The target is a DUF3710 domain-containing protein from Micrococcaceae.

Target sequence: MALFGQRKKKTTTEAGATVDAAPTSGPTSAPTEQASPEWDRSGGPFDAAEKTASEGYLDFGGFQVLAPEGSHVRLDVDQAADTIVAATIDIGASSLQIQAFAAPKSSGLWDEIRGQIQESVAGQGGSSEVIEGDFGVELFVKLPVTSQDGSLGYRSARFLGVDGPRWFVRGVLGGPAATDEREAAPLVDVFRSIIVVRGDAAMPPKELLTLRVPEGAQTV

Starting binder: MSVLEKIIELMKKAIENGAEVKVKTKDGKIKYIEITWPDPTFSFNMLERYGSPIDLPLLKEEER

Modelled complex:
């Protein structure tokens, strides 16, 4: 059973059958995971060779994203490098930050980067948990944060990672979307829509794909 | 064209179409630009340096 803690709890607190007549009753002996289909990338995010952007897409250069009506687009600009390094889509109080990286042809980056994120989170006093989610293996993170008035709190985030041909794309769900599936759904759809435009240029592994200010949003 | 120059071009087009533009500065530097369109709104965090792309800036929350 207990894959990722579905809330199928019996509220009946039996006197706990006195003996585990099935000592194998641990959650490990129910091989339900064997029956589950392995997640794959067929429903997105896509490589530019697999899908062409349609109406409504914003073209950030290194990737293209279908931004729904009512969303807010935030871009992080590294002025020293004169580059745009991240694009974030806000829907309500929830956010999805998107970055894409160059990756080796022969291997993905998500497993390695996920481990590095877990170490970084632990070093900051936070916690992380590997979960199975909408994009296969994901990471649920709680990080300590300092509020505007200086008080300490925690912020939850859900990290999505997908390996593709010579690229890796990462999404970070924040706000209510980090913990509430209904709040996450529209941003999960945004992440599925991503078309990664790796191009042919040689790039060091883990280098960010170049982003730009979208032109298509203004129909110029 | 630099990233800032491209944002300025976007601001000019936005103003011509009736959009609102907000700019925040600190210590003589531009820190934030927001261009409100009917849909979507674009904003730009003008960071001096991003840092490591592996570290997530969950701790880079504005203080106010």

Every structure here is computed, and every statement about binding is inferred from those structures without any measurement.

## Design 1: strand 2

The swap W37L brings a large predicted loss. Neither side chain keeps steady contact with the target, yet the binder's D39 loses its hold on target E69 and G70. The aromatic ring may support the binder's own fold, which would explain this indirect effect. The starting binder remains the reference.

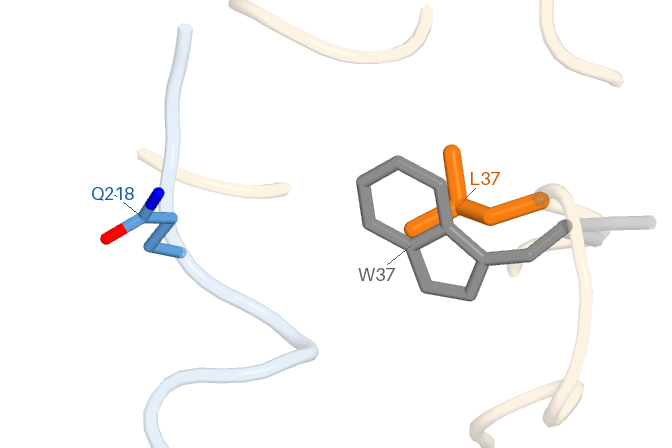
W37L near target Q218, with the old side chain gray, the new one orange and target residues blue. Each close-up shows one of several predicted models, with close polar atoms joined by dashes; the text goes by what most predictions agree on, which may be fewer bonds.

## Design 2: helix 1

V3I leaves predicted binding about the same. Both residues nestle against target V77, D82, T83 and I84, with a backbone hydrogen bond to D82. The extra carbon reaches nothing new, and valine stays.

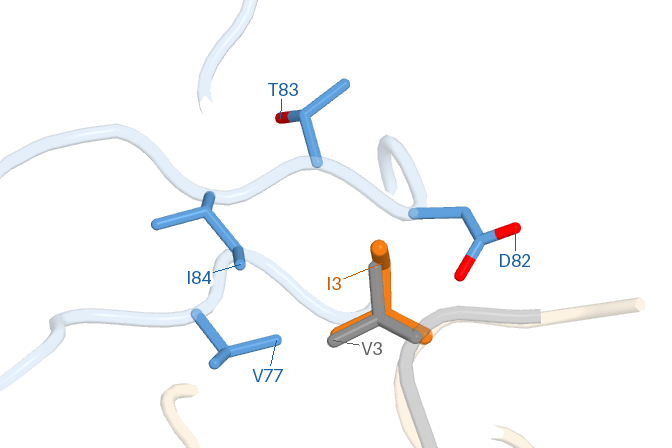
V3I beside target V77, D82, T83 and I84.

## Design 3: strand 3

With M46I, the binder is predicted to bind better. Isoleucine still lies against target V77 and Q79, though the backbone hydrogen bond to Q79 disappears. Elsewhere, binder Y50 gains a hydrogen bond to target Q97, while binder E61 loses its salt bridge to target R155.

Isoleucine branches close to the backbone and favors strands, so it may steady this one, which pairs with a target strand. This design becomes the reference.

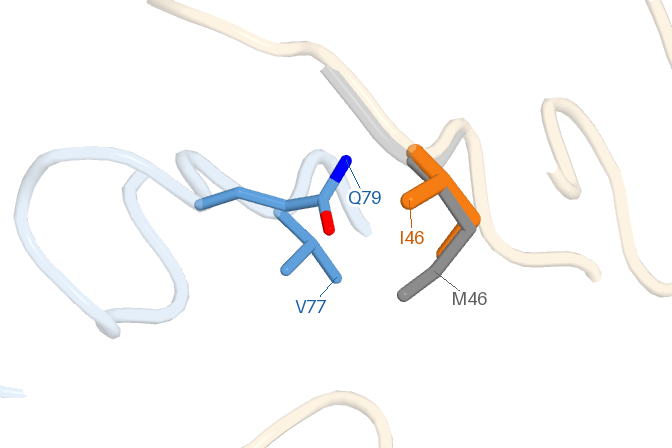
M46I beside target V77 and Q79.

## Design 4: the tail

E61R makes no appreciable predicted difference. In the reference, E61 no longer has a steady target partner, and arginine finds none either. Charge here seems to matter little, and the swap is dropped.

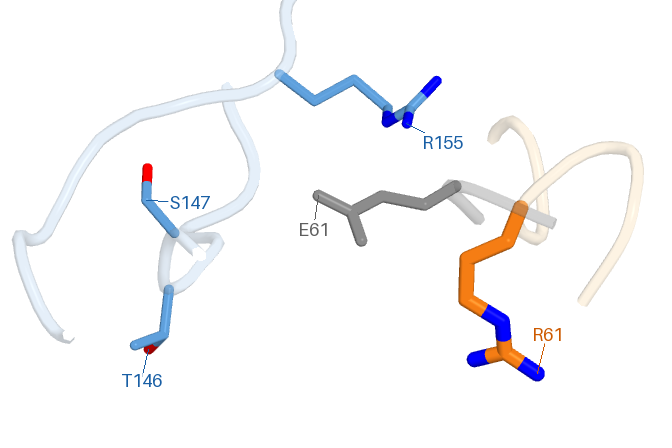
E61R near target T146, S147 and R155.

## Design 5: before helix 1

S2Y is about as likely to bind as the reference, by the model. Serine only grazes target D82, whereas tyrosine rests against it. A ring laid on a charged residue probably adds little, and serine stays.

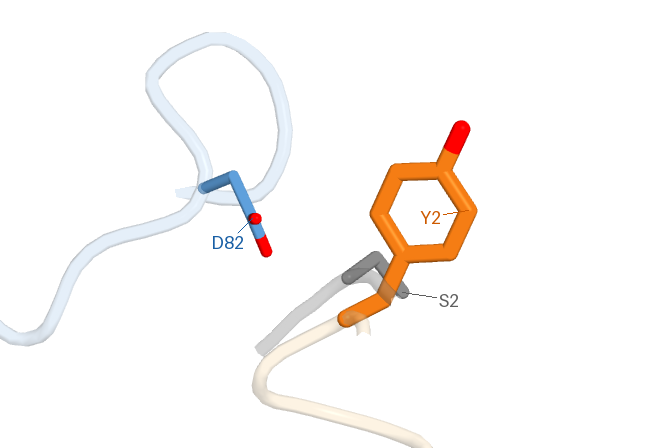
S2Y beside target D82.

## Design 6: strand and tail

T41S+L59M is predicted to bind about as well as the reference. On strand 3, serine trades threonine's packing against target H72 for hydrogen bonds to it, keeping the backbone pairing with target V73. In the tail, methionine exchanges target L143 for A157 while still touching R155. These look like even trades, and neither is kept.

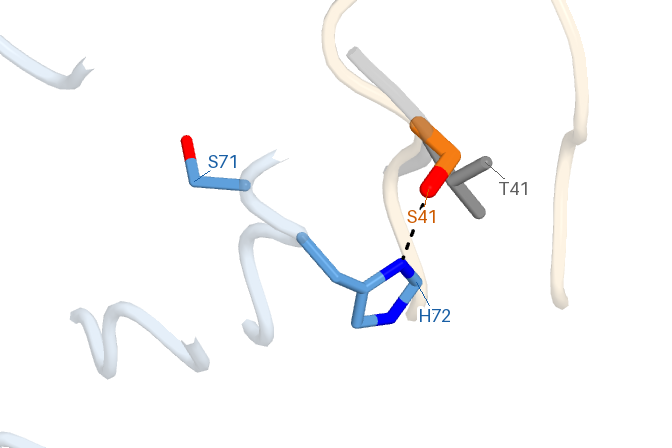
T41S beside target S71 and H72.

## Design 7: the N-terminus

Predicted binding holds level with M1I. Neither residue has a lasting contact with the target, so a different nonpolar side chain has little to offer. The reference stands.

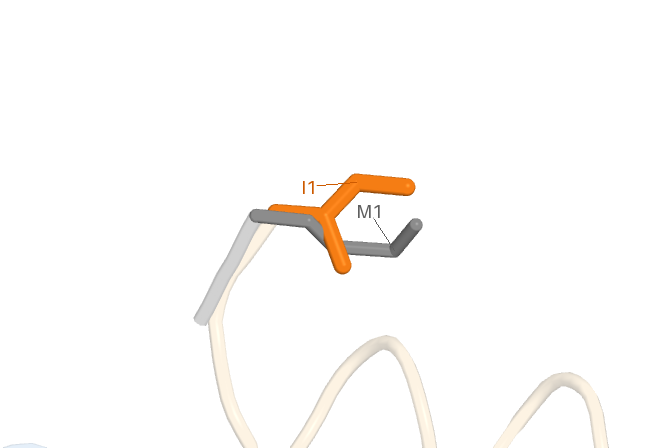
M1I, with no target residue close enough to draw.

## Design 8: strand and loop

N45K+Y50H is expected to be a weaker binder. On strand 3, lysine keeps the backbone pairing with target L75 and V77 but loses asparagine's hydrogen bond to target D76. Opposite charges alone do not guarantee a salt bridge.

In the following loop, histidine touches only target D78, giving up tyrosine's packing against D76 and V85 and its hydrogen bonds to Q97 and the D78 position. Either swap could be responsible, and both are dropped.

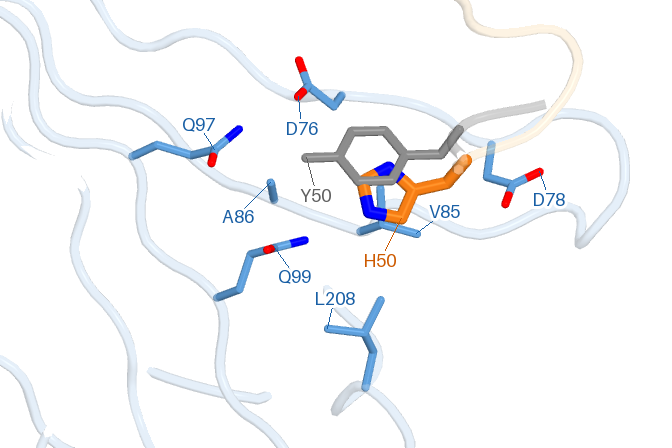
Y50H among target residues including D76, D78, V85 and Q97.

## Design 9: around the strand's end

L47H+Y50I yields a predicted gain. At the end of strand 3, histidine keeps leucine's backbone pairing with target V77 and Q79 and adds packing and a hydrogen bond with target D76. A polar ring plausibly suits this acidic neighbor better than leucine does.

In the loop, isoleucine loses target D76 and Q97 but, unlike H50 earlier, retains contact with V85 and the backbone hydrogen bond to D78. Covering nonpolar V85 may therefore matter more than reaching Q97. The credit cannot be divided, and both swaps enter the reference.

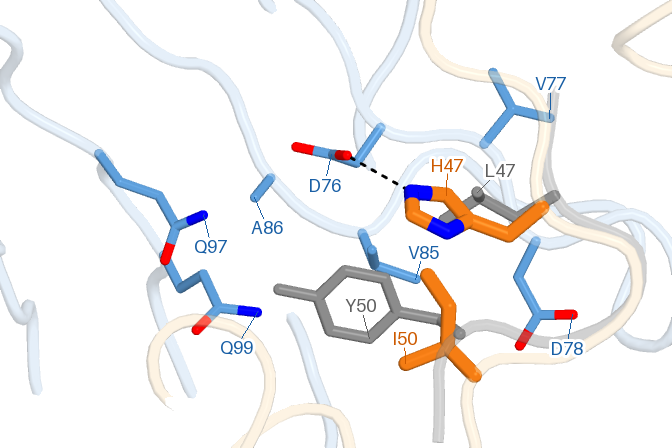
L47H+Y50I near target D76, V77, D78 and V85.

## Design 10: helix and strand

For L4F+T41S, the prediction scarcely moves. On helix 1, leucine skims target Q79, and the larger phenylalanine merely skims Q79 and D82. On strand 3, serine again replaces packing against target H72 with hydrogen bonds. Neither swap is retained.

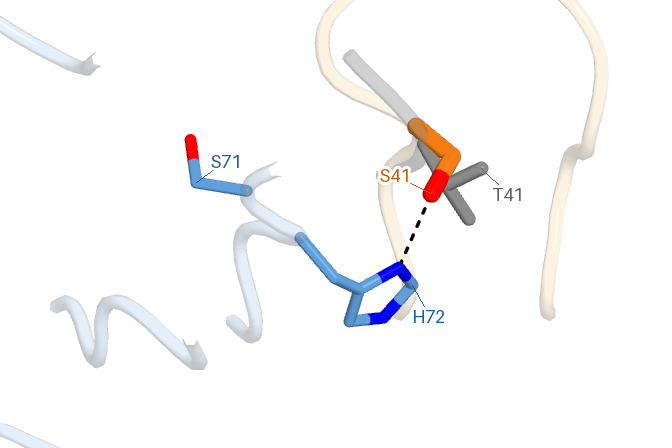
T41S next to target S71 and H72.

## Design 11: strand 3 and helix 2

S43G+P57Q is far less likely to bind, by the model. The complex can no longer be placed with confidence, so the new contacts are unknown. In the reference, binder S43 pairs through its backbone with target V73 and L75, and binder P57 sits against target F159, R170 and V172.

Glycine may loosen the middle of the strand, or the longer, polar glutamine may fit poorly in proline's site. The two effects cannot be separated, and both swaps are dropped.

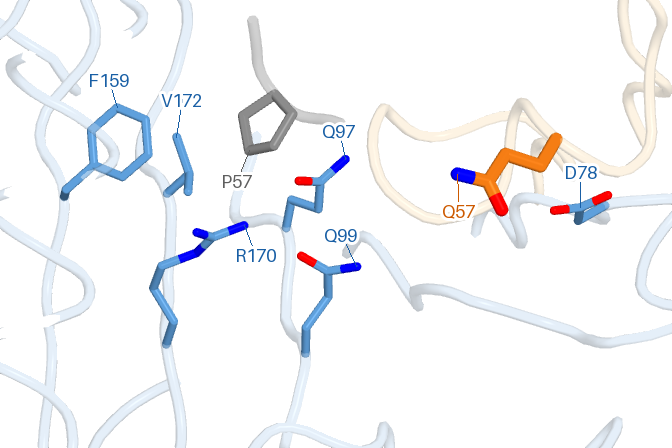
P57Q laid onto the reference's pose, near target F159, R170 and V172.

## Design 12: strand 2 and helix 2

W37Y+P57A gives neither a predicted gain nor a loss. Tyrosine touches target V220 where tryptophan touched A217 and, unlike leucine, preserves an aromatic ring. Alanine loses target R170 but keeps F159, V172 and the backbone hydrogen bond to R155. A small nonpolar residue thus appears sufficient at binder position 57. The reference is unchanged.

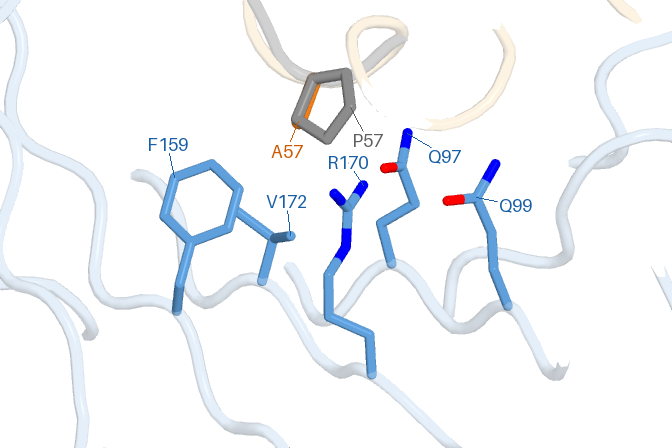
P57A near target F159, R170 and V172.

## Design 13: helix 1

On the current reference, V3I is expected to bind about equally well. Isoleucine matches valine's contacts with target V77, D82, T83 and I84, so the site seems to accept either. Valine stays.

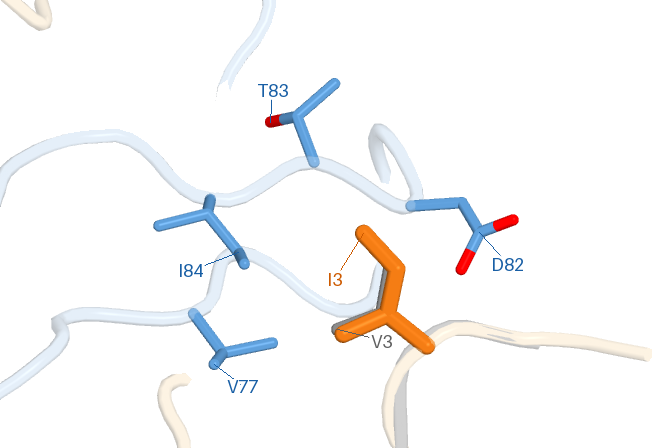
V3I against target V77, D82, T83 and I84.

## Design 14: the start of strand 3

P40G is expected to make a stronger binder. Proline leans on target V73, whereas glycine only brushes G70 and S71. However, neighboring binder D39 gains a backbone hydrogen bond with target G70, and binder L10 and W37 pick up target V213 and V220, respectively.

Proline restricts the backbone, so glycine may free the strand's start to settle against the target. Less side-chain contact can accompany a better predicted fit. This design becomes the reference.

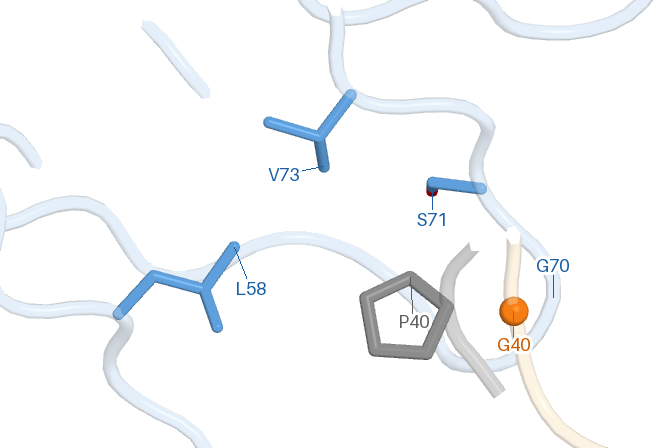
P40G near target G70, S71 and V73.

## Design 15: helix 2 and the tail

L56F+E62L leaves the binding prediction essentially unchanged. On helix 2, phenylalanine keeps leucine's contacts with target D76 and Q97 and extends to V85 and A86. In the tail, glutamate had no steady partner, and leucine only grazes target Q124, P144 and R155. The added contact brings no evident benefit, and neither swap is kept.

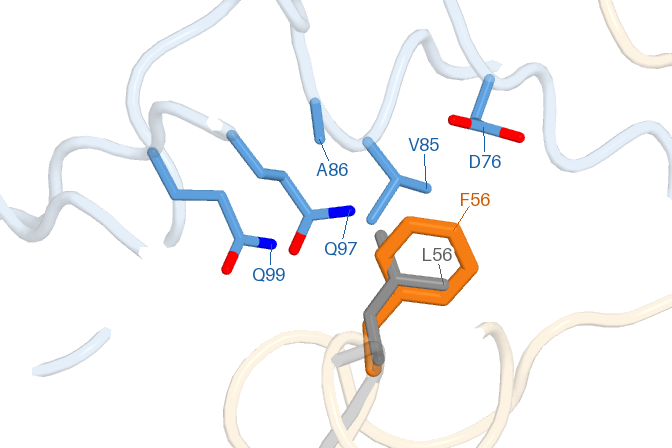
L56F among target D76, V85, A86 and Q97.

## Design 16: helix 2

I54L is predicted to bind much like the reference. Both isomers fit against target F101 and I113 and keep the backbone hydrogen bond to R170, although binder D55 and L58 lose touch with target S120. Nonpolar bulk seems more important here than branching. Isoleucine stays.

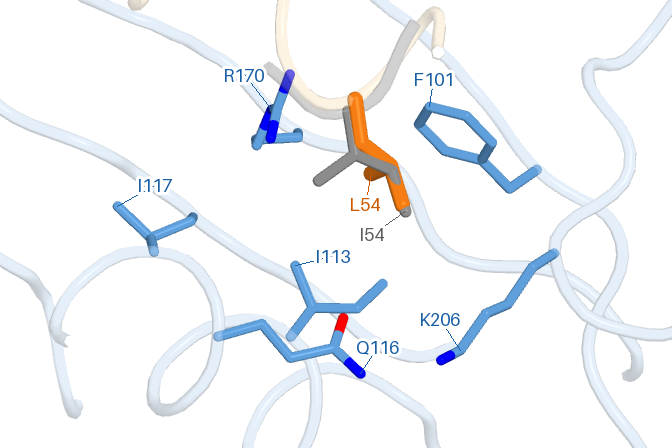
I54L near target F101, I113 and R170.

## Design 17: both helices

Combining V3I+L56F produces no clear predicted change. Isoleucine repeats valine's contacts around target V77 and I84, and phenylalanine again adds target V85 and A86. Both sites appear adequately filled already, and the reference stands.

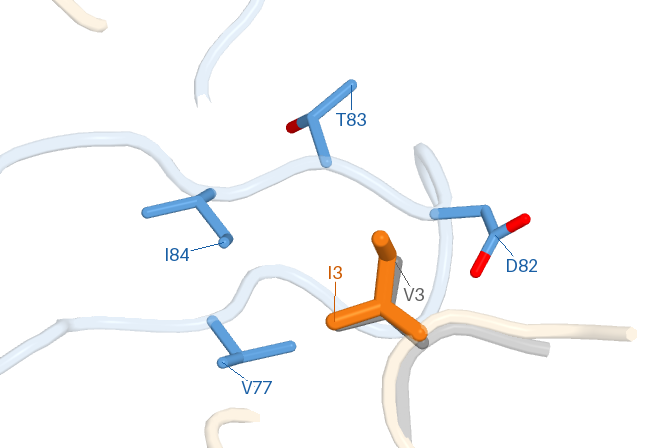
V3I alongside target V77, D82, T83 and I84.

## Design 18: strand 2

W37Y alone is about as likely to bind as the reference, by the model. Tryptophan now rests on target Q218, T219 and V220, while tyrosine has no steady target contact. Those contacts therefore look dispensable. Given the large predicted loss with leucine, the ring may matter mainly within the binder. Tryptophan stays.

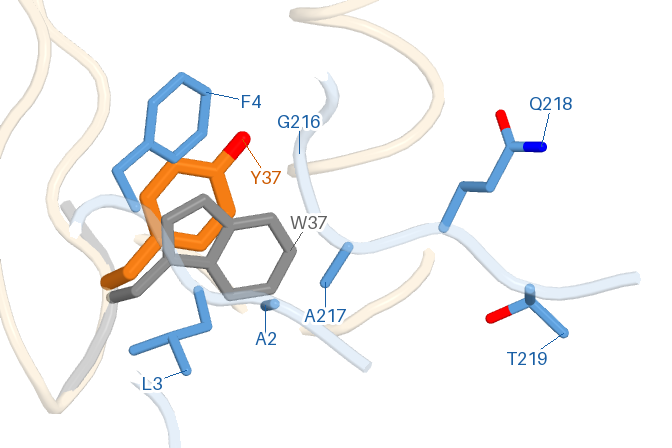
W37Y near target G216, A217, Q218 and T219.

## What the target wants

The best is design 14, which carries P40G+M46I+L47H+Y50I. It is predicted to bind far better than the starting binder, with a confidently modelled interface.

Final binder: MSVLEKIIELMKKAIENGAEVKVKTKDGKIKYIEITWPDGTFSFNIHERIGSPIDLPLLKEEER

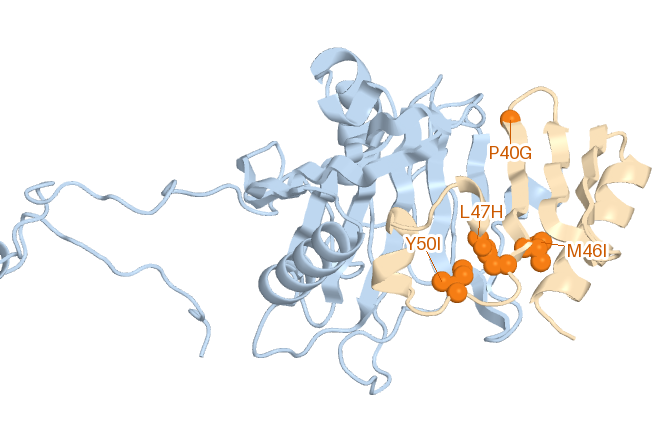
The final complex, with the target pale blue, the binder pale orange and side chains that differ from the start as orange spheres.

The predictions favor a binder strand, residues 41 to 47, paired backbone to backbone with target S71 through Q79. They favor flexible glycine just before it at 40 and strand-forming isoleucine at 46. Binder F42 and F44, never varied, cover nonpolar target V73, L75, V213 and P214. At the far end, the favored combination is a hydrogen-bonding histidine at 47 facing target D76 and a nonpolar residue at 50 covering target V85.

The helices supply further nonpolar contacts. Valine or isoleucine at binder position 3 suits target V77 and I84, isoleucine or leucine at 54 suits target F101 and I113, and proline or alanine at 57 suits target F159 and V172.

The predictions favor keeping an aromatic ring at binder position 37 and avoiding leucine there. They also argue against N45K+Y50H and especially S43G+P57Q, though only as pairs. The swaps tried at the chain ends, and extra bulk at 3, 4 or 56, offer no predicted advantage.